Designing a nanobody against a LysR substrate-binding domain

The target is a LysR substrate-binding domain-containing protein from Nocardioidaceae, possibly just one domain of it. Its site combines helices and loops, with hydrophobic side chains lying among hydroxyl groups and acidic residues.

Target sequence: MDQMRVAFVPGVTPDKWKKVWWEKNPRIRFELIPIQEDVQRSVLDDGTADMVIARLPVDLDSPAPLHCVRLYDEVQVVVAAKEHFVAAVEDQDVVAMADLDGEQLVQPHPSGWTPSADQLSFPEMSVKDAIEVAASGTGIVIVPMSIARLHHRKDVVQRAVDLEPTNVALIWLRDADSPVHQDFVGVARGRRAGSSRG

Starting nanobody: QVQLVESGGGMVQPGGSLRLSCAASGFTFRISDMHWVRRAPGKGPEWVSTIIPKIGIIGYADSVEGRFTISRDNAKNTLYLQMNSLKPEDTALYYCAKYAPRPGETGFFYWGQGTQVTVSS

Co-folded model of the target and the binder:
Amino acid sequence: MDQMRVAFVPGVTPDKWKKVWWEKNPRIRFELIPIQEDVQRSVLDDGTADMVIARLPVDLDSPAPLHCVRLYDEVQVVVAAKEHFVAAVEDQDVVAMADLDGEQLVQPHPSGWTPSADQLSFPEMSVKDAIEVAASGTGIVIVPMSIARLHHRKDVVQRAVDLEPTNVALIWLRDADSPVHQDFVGVARGRRAGSSRG
Amino acid sequence: QVQLVESGGGMVQPGGSLRLSCAASGFTFRISDMHWVRRAPGKGPEWVSTIIPKIGIIGYADSVEGRFTISRDNAKNTLYLQMNSLKPEDTALYYCAKYAPRPGETGFFYWGQGTQVTVSS
């Protein structure tokens, strides 16, 4: 193969891996393709991308089996108005999910966790807009820290929560595996010390 | 001081309509998120609708979507809930609500005294 197209989900910053790739593989065209999480599997299946830097979970078996290499974990955070009680929690401390049971959750969380209080059904919206709702004080958003930083606002705070970290992984079609794919796996994993991470 | 006064409740037959009002004072109404909440007999509070003026978002509980409409009149500092195609399960005490942040402490919602809606044949 004479090209490598790597798709990546929001909050991932693959630019340093592109730089390392280009220095080692100057004859192979390399392209980064920003995508949303809801298509992170399908862009492999339809041939839009050769590899994806994805946020787990992903169906690794259907419609075709994938290779999956875990790259790093992401801390999950609650994002709320700066007047919210989570702002009084020390930056290094973790908010228990039980302390959020009385809140309005603006967007469903992938874990399936929901506050025990009765919930309003918000319309579908971007995570940027959901954080703006949180900034108004009406509810909270729970996202990986990289997503909260991507949509940083002066009128919100973010605090770690006691959910399991999310996992960022490199995925590709098992039947499409090639020396070029393995070269990128080596780039993504071979720079452990001093390597950039999202 | 924040004050919320609900009105417009009453008795109505299934399929009927009511319009609830919430007179608000003691805060800047036009920029404030406002909500309708109901409490059915023997049940906890249920969030019915919200209006968030900053980004133009309006939300409804699944149980009322398509039948209820939240609106506001900033000149009168009044929040409304138009309730159409009413069902017996809509019977509840209805409140309007406003979030009150408290720096360094847990915020809370202001609620009015509520207005009773009874839907029965």
């Amino acid at each position: 193969m004479d090209q490598m197209r790597v798709a990546f989900v929001p909050g991932v910053t693959p630019d340093k891996w592109k730089k390392v790739w280009w220095e080692k593989n100057p004859r192979i065209r390399f392209e980064l393709i920003p995508i949303q999480e809801d298509v992170q599997r399908s862009v492999l299946d339809d041939g839009t991308a050769d590899m994806v830097i994805a946020r787990l979970p992903v169906d690794l078996d259907s419609p075709a089996p994938l290779h999956c290499v875990r790259l790093y974990d992401e801390v999950q955070v609650v994002v709320a108005a700066k007047e919210h009680f989570v702002a009084a929690v020390e930056d290094q401390d973790v908010v228990a999910m039980a302390d959020l049971d009385g809140e309005q959750l603006v967007q469903p969380h992938p874990s399936g966790w929901t506050p025990s209080a009765d919930q309003l059904s918000f319309p579908e919206m971007s995570v940027k807009d959901a954080i703006e709702v949180a900034a108004s004080g009406t509810g909270i958003v729970i996202v990986p820290m990289s997503i909260a930083r991507l949509h940083h606002r002066k009128d919100v705070v973010q605090r770690a929560v006691d959910l399991e970290p999310t996992n960022v992984a490199l995925i590709w079609l098992r039947d499409a595996d090639s020396p070029v794919h393995q070269d990128f796996v080596g780039v993504a994993r071979g720079r452990r010390a001093g390597s950039s991470r999202g | 001081q924040v004050q919320l006064v609900e009105s417009g409740g009453g008795m109505v037959q299934p399929g009927g309509s009511l319009r609830l009002s919430c007179a608000a004072s003691g805060f800047t109404f036009r920029i404030s998120d406002m909500h309708w909440v109901r409490r059915a007999p023997g049940k906890g509070p249920e969030w019915v609708s919200t209006i968030i003026p900053k980004i133009g978002i309006i939300g409804y509980a699944d149980s009322v979507e398509g039948r209820f409409t939240i609106s506001r009149d900033n000149a009168k500092n009044t929040l409304y809930l138009q309730m159409n195609s009413l069902k017996p399960e809509d019977t509840a005490l209805y409140y309007c609500a406003k979030y009150a942040p408290r720096p360094g402490e847990t915020g809370f919602f202001y609620w009015g005294q509520g207005t009773q809606v009874t839907v029965s044949s």

Residues are numbered sequentially along each chain, not by an antibody scheme. All structures and outcomes here are computational predictions, not measurements.

At the start, binder Asp33 in CDR1 hydrogen-bonds to target Ser136 and Thr138. In CDR2, Ile52, Ile55 and Ile57 cover a patch that includes target Pro123, Met125 and Val133. The framework meets target Gln104, Leu120 and Ser121, while CDR3 reaches target Glu83, Phe85 and Gly137. Each mutant is made from, and compared with, the best design so far, called the incumbent.

If Tyr99Asn and Glu105Ile, both in CDR3, were the only differences from the starting design, would binding remain the same? No, it is predicted to increase. Tyr99 rests against target Gly137, whereas the smaller asparagine hydrogen-bonds to target Thr138 and the backbone of Ser136. Position 105 only grazes target Phe85 either way, and binder Pro101 loses its contact with target Glu83. The new hydrogen bonds are a plausible cause, though the substitutions are not tested apart. Both are carried forward.

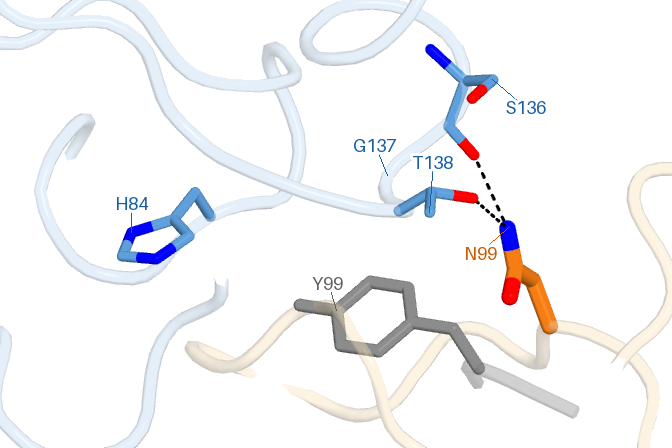
Tyr99Asn beside target Ser136, Gly137 and Thr138, with the old side chain in gray, the new one in orange and target residues in blue. Each close-up shows one of several predicted models, with close polar atoms joined by dashes; the description keeps to bonds found in a majority of the models.

Does Asp33Glu in CDR1, with Ile58Leu in CDR2, help, hurt or make no difference? It hurts predicted binding badly. In the incumbent, Asp33 bonds to target Ser136 and Thr138, while Ile58 merely brushes target Ser121, Phe122 and Pro123. The mutant cannot be placed reliably, so its contacts are unknown. Position 33, with more to lose, is the likelier culprit.

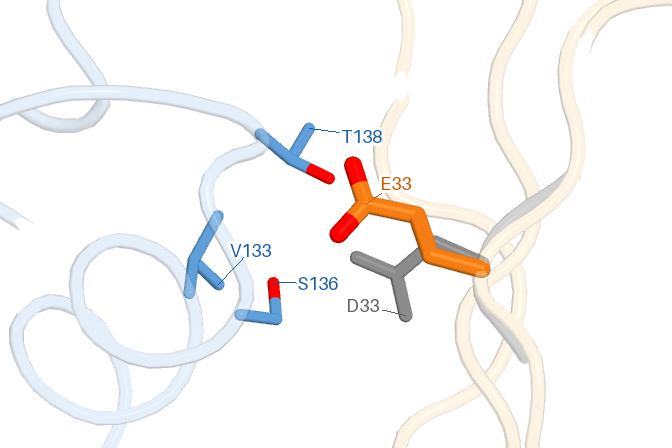
Asp33Glu laid onto the earlier design's pose, near target Val133, Ser136 and Thr138.

Is the CDR3 pair Asn99Tyr and Thr106Arg positive, negative or null for affinity? Negative, the prediction says. Thr106 has no stable partner, whereas arginine lies against target Phe85 and bonds to the backbone of the target's own Asp99. Packing also shifts elsewhere, with binder Ile52 gaining target Thr138 and binder Trp47 losing it. But binder position 99 trades its hydrogen bonds for contact with target Gly137, which may outweigh the gains.

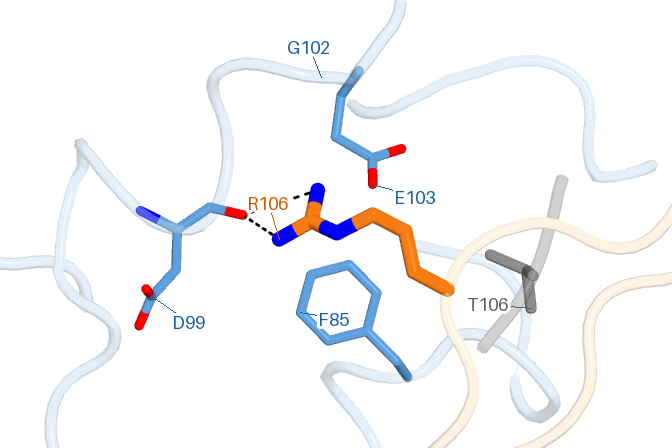
Thr106Arg near target Phe85 and Asp99, with the old binder laid onto the new pose.

Would binding stay the same with only Lys54Arg, in CDR2? No, it is expected to decrease. The incumbent's lysine both lies against target Glu132 and forms a salt bridge with it. Arginine keeps the packing but loses the bridge, and remains near the like charge of target Arg153. Its broad, flat tip may fit less well here.

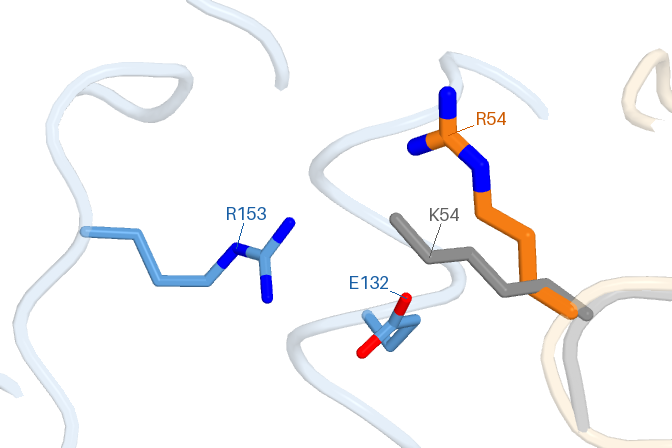
Lys54Arg with target Glu132 and Arg153.

Is Asp33Ile helpful, harmful or neutral? Very harmful, by prediction. Isoleucine's side chain cannot replace the hydrogen bonds from this CDR1 position to target Ser136 and Thr138, and no dependable binding arrangement emerges. Those hydroxyl-bearing residues probably need a polar partner.

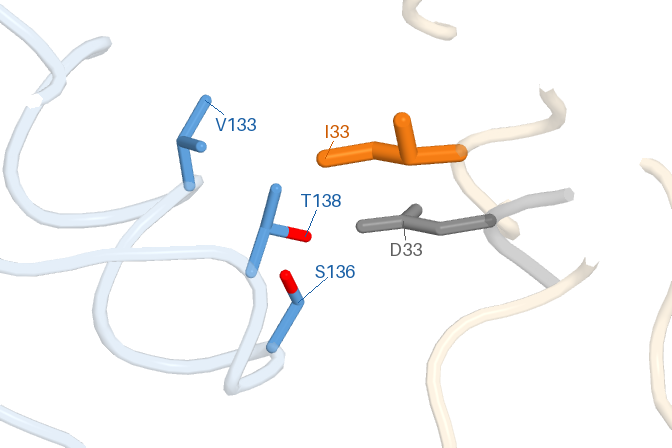
Asp33Ile with target Val133, Ser136 and Thr138.

How would you rate Ile52Tyr for affinity: positive, negative or null? Strongly negative, as computed. Ile52 in CDR2 sits against target Val133, a good match of aliphatic side chains. With tyrosine the nanobody's placement becomes uncertain, perhaps because the large ring has too little room.

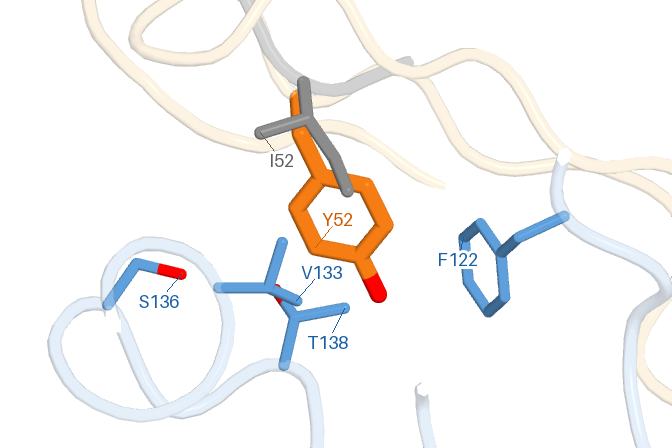
Ile52Tyr laid onto the earlier design's pose, among target Phe122, Val133, Ser136 and Thr138.

If Ile52Met and, in CDR3, Gly107Asp were the only changes, would binding hold steady? No, it is predicted to fall sharply. Methionine keeps the contact with target Val133 and adds Phe122, while position 107 has no lasting partner before or after. The contacts do not explain the loss, and either substitution could be responsible.

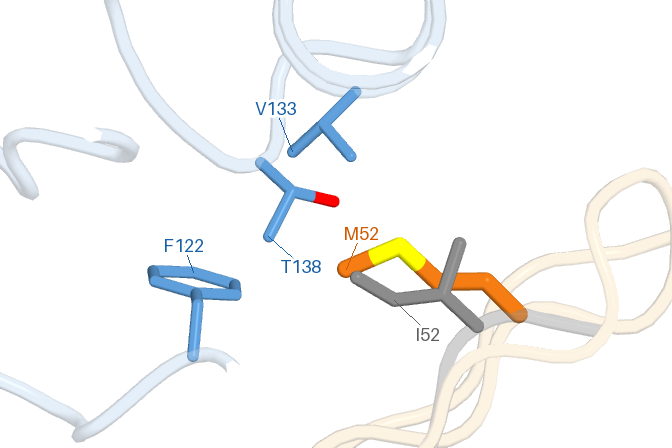
Ile52Met with target Phe122, Val133 and Thr138.

Does Gly59His in CDR2 help, hurt or do nothing? It hurts greatly in the prediction. Gly59 skims target Leu120, Ser121 and Phe122, and the mutant has no trustworthy pose. Because binder Tyr60 next door bonds backbone to backbone with target Ser121, a bulky ring may force the chains apart.

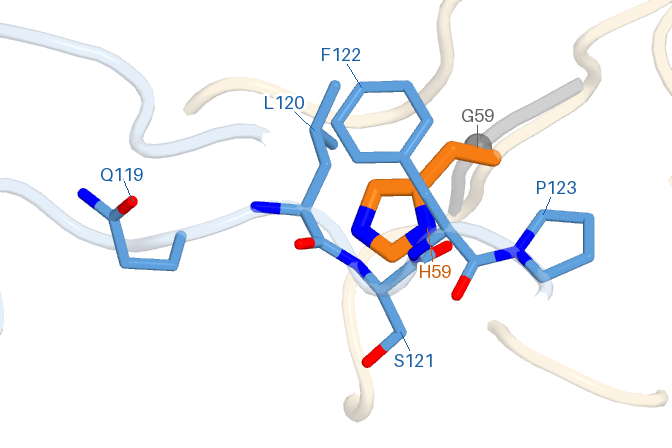
Gly59His laid onto the earlier design's pose, beside target Leu120, Ser121 and Phe122.

Are Ile57Tyr and Asn99His together positive, negative or null? Strongly negative for expected affinity. Ile57 nestles against target Phe122, Pro123 and Met125, and Asn99 bonds to target Ser136 and Thr138. Both replacements are larger and could disturb those fits, but the resulting complex is too uncertain to show how.

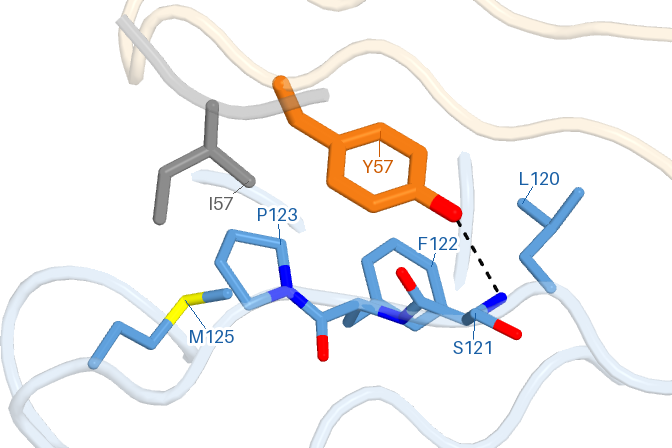
Ile57Tyr with target Phe122, Pro123 and Met125.

If Asp33Glu were the sole difference from the incumbent, would binding be unchanged? No, it is predicted to drop steeply. Again no reliable pose appears, so this substitution is damaging even without Ile58Leu. Glutamate keeps the charge but adds a methylene, suggesting that bonding to target Ser136 and Thr138 depends on exact reach.

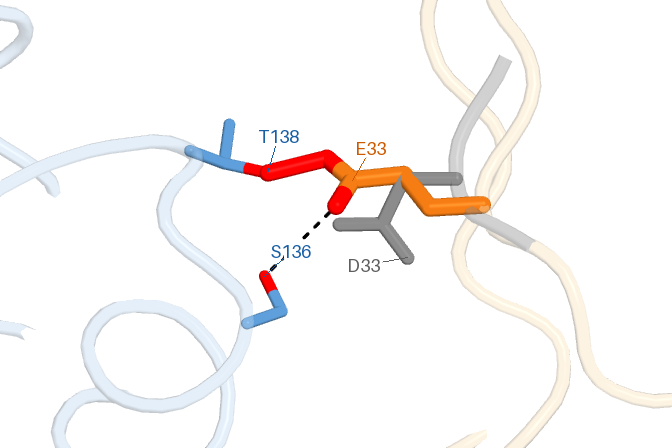
Asp33Glu with target Ser136 and Thr138.

Does combining Asp33Ser with Lys54Arg help, hurt or leave things level? It hurts modelled binding severely. The pair alters the partners of target Ser136, Thr138 and Glu132, and leaves the nanobody without a clear placement. Serine can hydrogen-bond but is short and uncharged, so it may be a poor stand-in for aspartate, although Lys54Arg is already unfavorable alone.

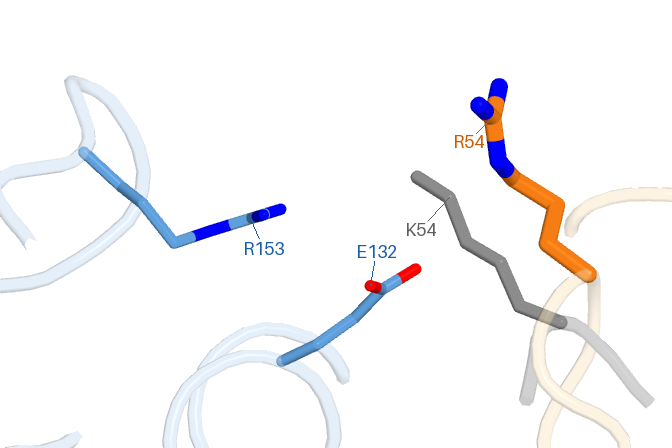
Lys54Arg beside target Glu132 and Arg153.

Would you rate Lys54Arg with Gly59Ser as positive, negative or null? Negative for computed affinity. Serine turns glycine's light touch into a hydrogen bond with the backbone of target Ser121. Arginine, still near target Arg153, this time keeps the salt bridge to target Glu132 but loses the packing, and binder Trp47 loses contact with target Thr138. Serine does not rescue the arginine mutant, and its effect alone is unknown.

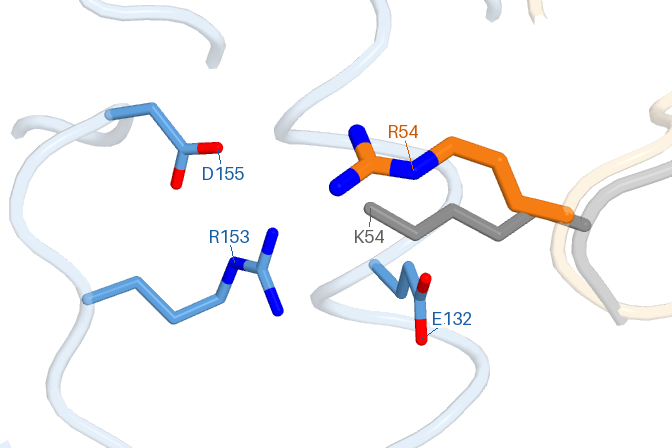
Lys54Arg with target Glu132, Arg153 and Asp155.

With Gly107Arg as the only change, would binding remain the same? No, it is predicted to increase. Glycine at this CDR3 position makes no consistent contact, whereas arginine lightly touches target Gly102, Glu103, Gln104 and Gly137. No salt bridge appears, but general attraction to Glu103 may contribute, which would also fit the poor showing of the mutant carrying Asp107. This mutant becomes the incumbent.

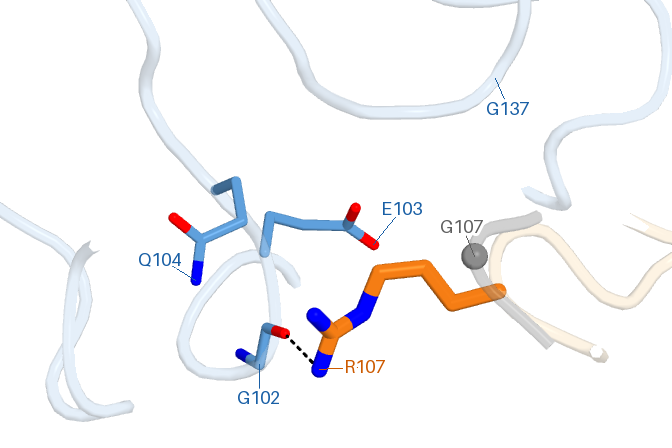
Gly107Arg with target Gly102, Glu103, Gln104 and Gly137.

Do Asn99Ser and Pro101Ile in CDR3 help, hurt or come out neutral? They are predicted to hurt a great deal. Serine keeps the bond to target Thr138 but loses the one to the Ser136 backbone. Isoleucine retains proline's contact with target Glu83 and adds Ser136 and Gly137, while binder His35 loses target Thr138. The missing bond or the loss of proline's rigidity could each matter.

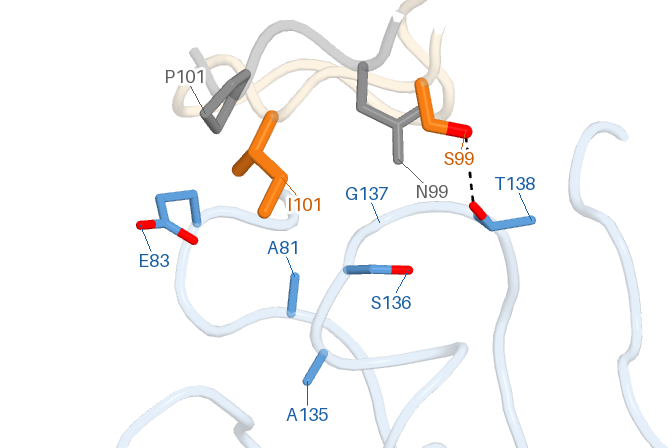
Pro101Ile and Asn99Ser with target Glu83, Ser136, Gly137 and Thr138.

Is Asn99Tyr with Arg107Gly positive, negative or null for affinity? Strongly negative, by prediction. Tyrosine again leans on target Gly137 in place of bonding to Ser136 and Thr138, and glycine gives up arginine's light contacts around target Glu103. This mutant differs from the start only by Glu105Ile, so that substitution alone cannot sustain the incumbent's advantage.

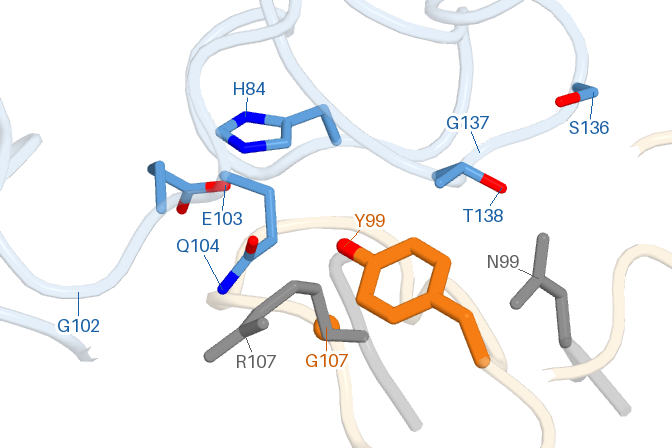
Asn99Tyr and Arg107Gly with target Glu103, Ser136, Gly137 and Thr138.

If Ile55Thr in CDR2 were the only difference, would binding stay as it is? No, it is expected to decrease greatly. Ile55 lies against target Asp129 and Glu132, and the threonine mutant finds no convincing pose. Acidic residues also offer carbon surface, which the smaller, more polar threonine may cover poorly.

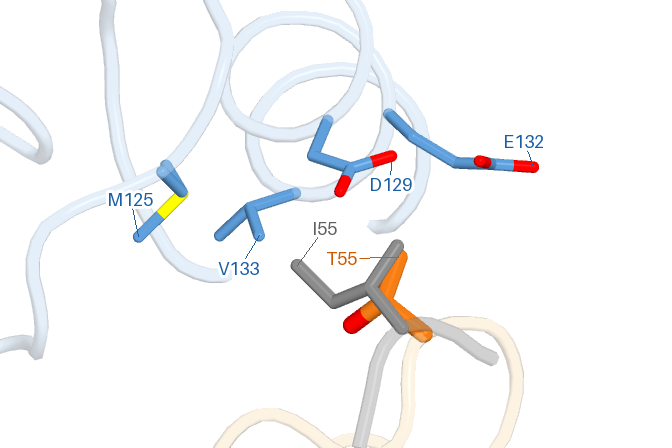
Ile55Thr with target Met125, Asp129, Glu132 and Val133.

The best design overall carries Tyr99Asn, Glu105Ile and Gly107Arg. It is predicted to bind far better than the start, with moderate confidence in the modelled interface.

Final nanobody: QVQLVESGGGMVQPGGSLRLSCAASGFTFRISDMHWVRRAPGKGPEWVSTIIPKIGIIGYADSVEGRFTISRDNAKNTLYLQMNSLKPEDTALYYCAKNAPRPGITRFFYWGQGTQVTVSS

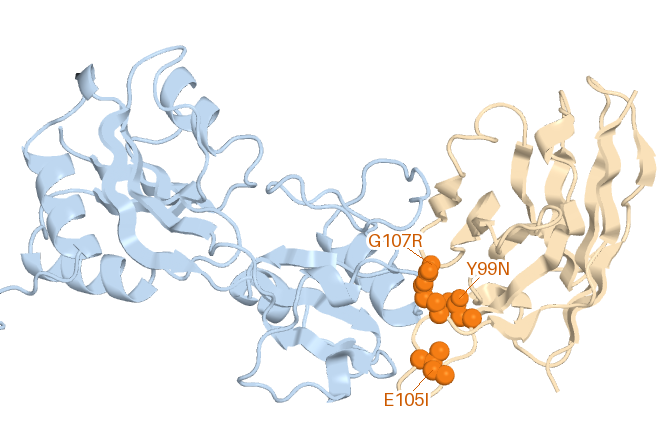
The whole final complex, with the target in pale blue, the binder in pale orange and the side chains that differ from the start as orange spheres.

The predictions favor a binder that meets target Ser136 and Thr138 with precisely sized polar side chains: aspartate at 33 and, on evidence from paired substitutions, asparagine at 99. In CDR2 they favor isoleucines at 52, 55 and 57 over target Phe122, Pro123, Met125, Asp129, Glu132 and Val133, with lysine at 54 facing Glu132. Arginine at 107 is favored near target Glu103. The framework supplies contacts that no mutant tests directly, with Trp47 against target Gln104, Leu120 and Thr138, and Tyr60 and Asp62 bonded to target Ser121.

The predictions argue against a longer or nonpolar side chain at binder position 33, rings at 52 or 59, arginine at 54 and threonine at 55. They also caution against gaining packing at the expense of the hydrogen bonds to target Ser136 and Thr138.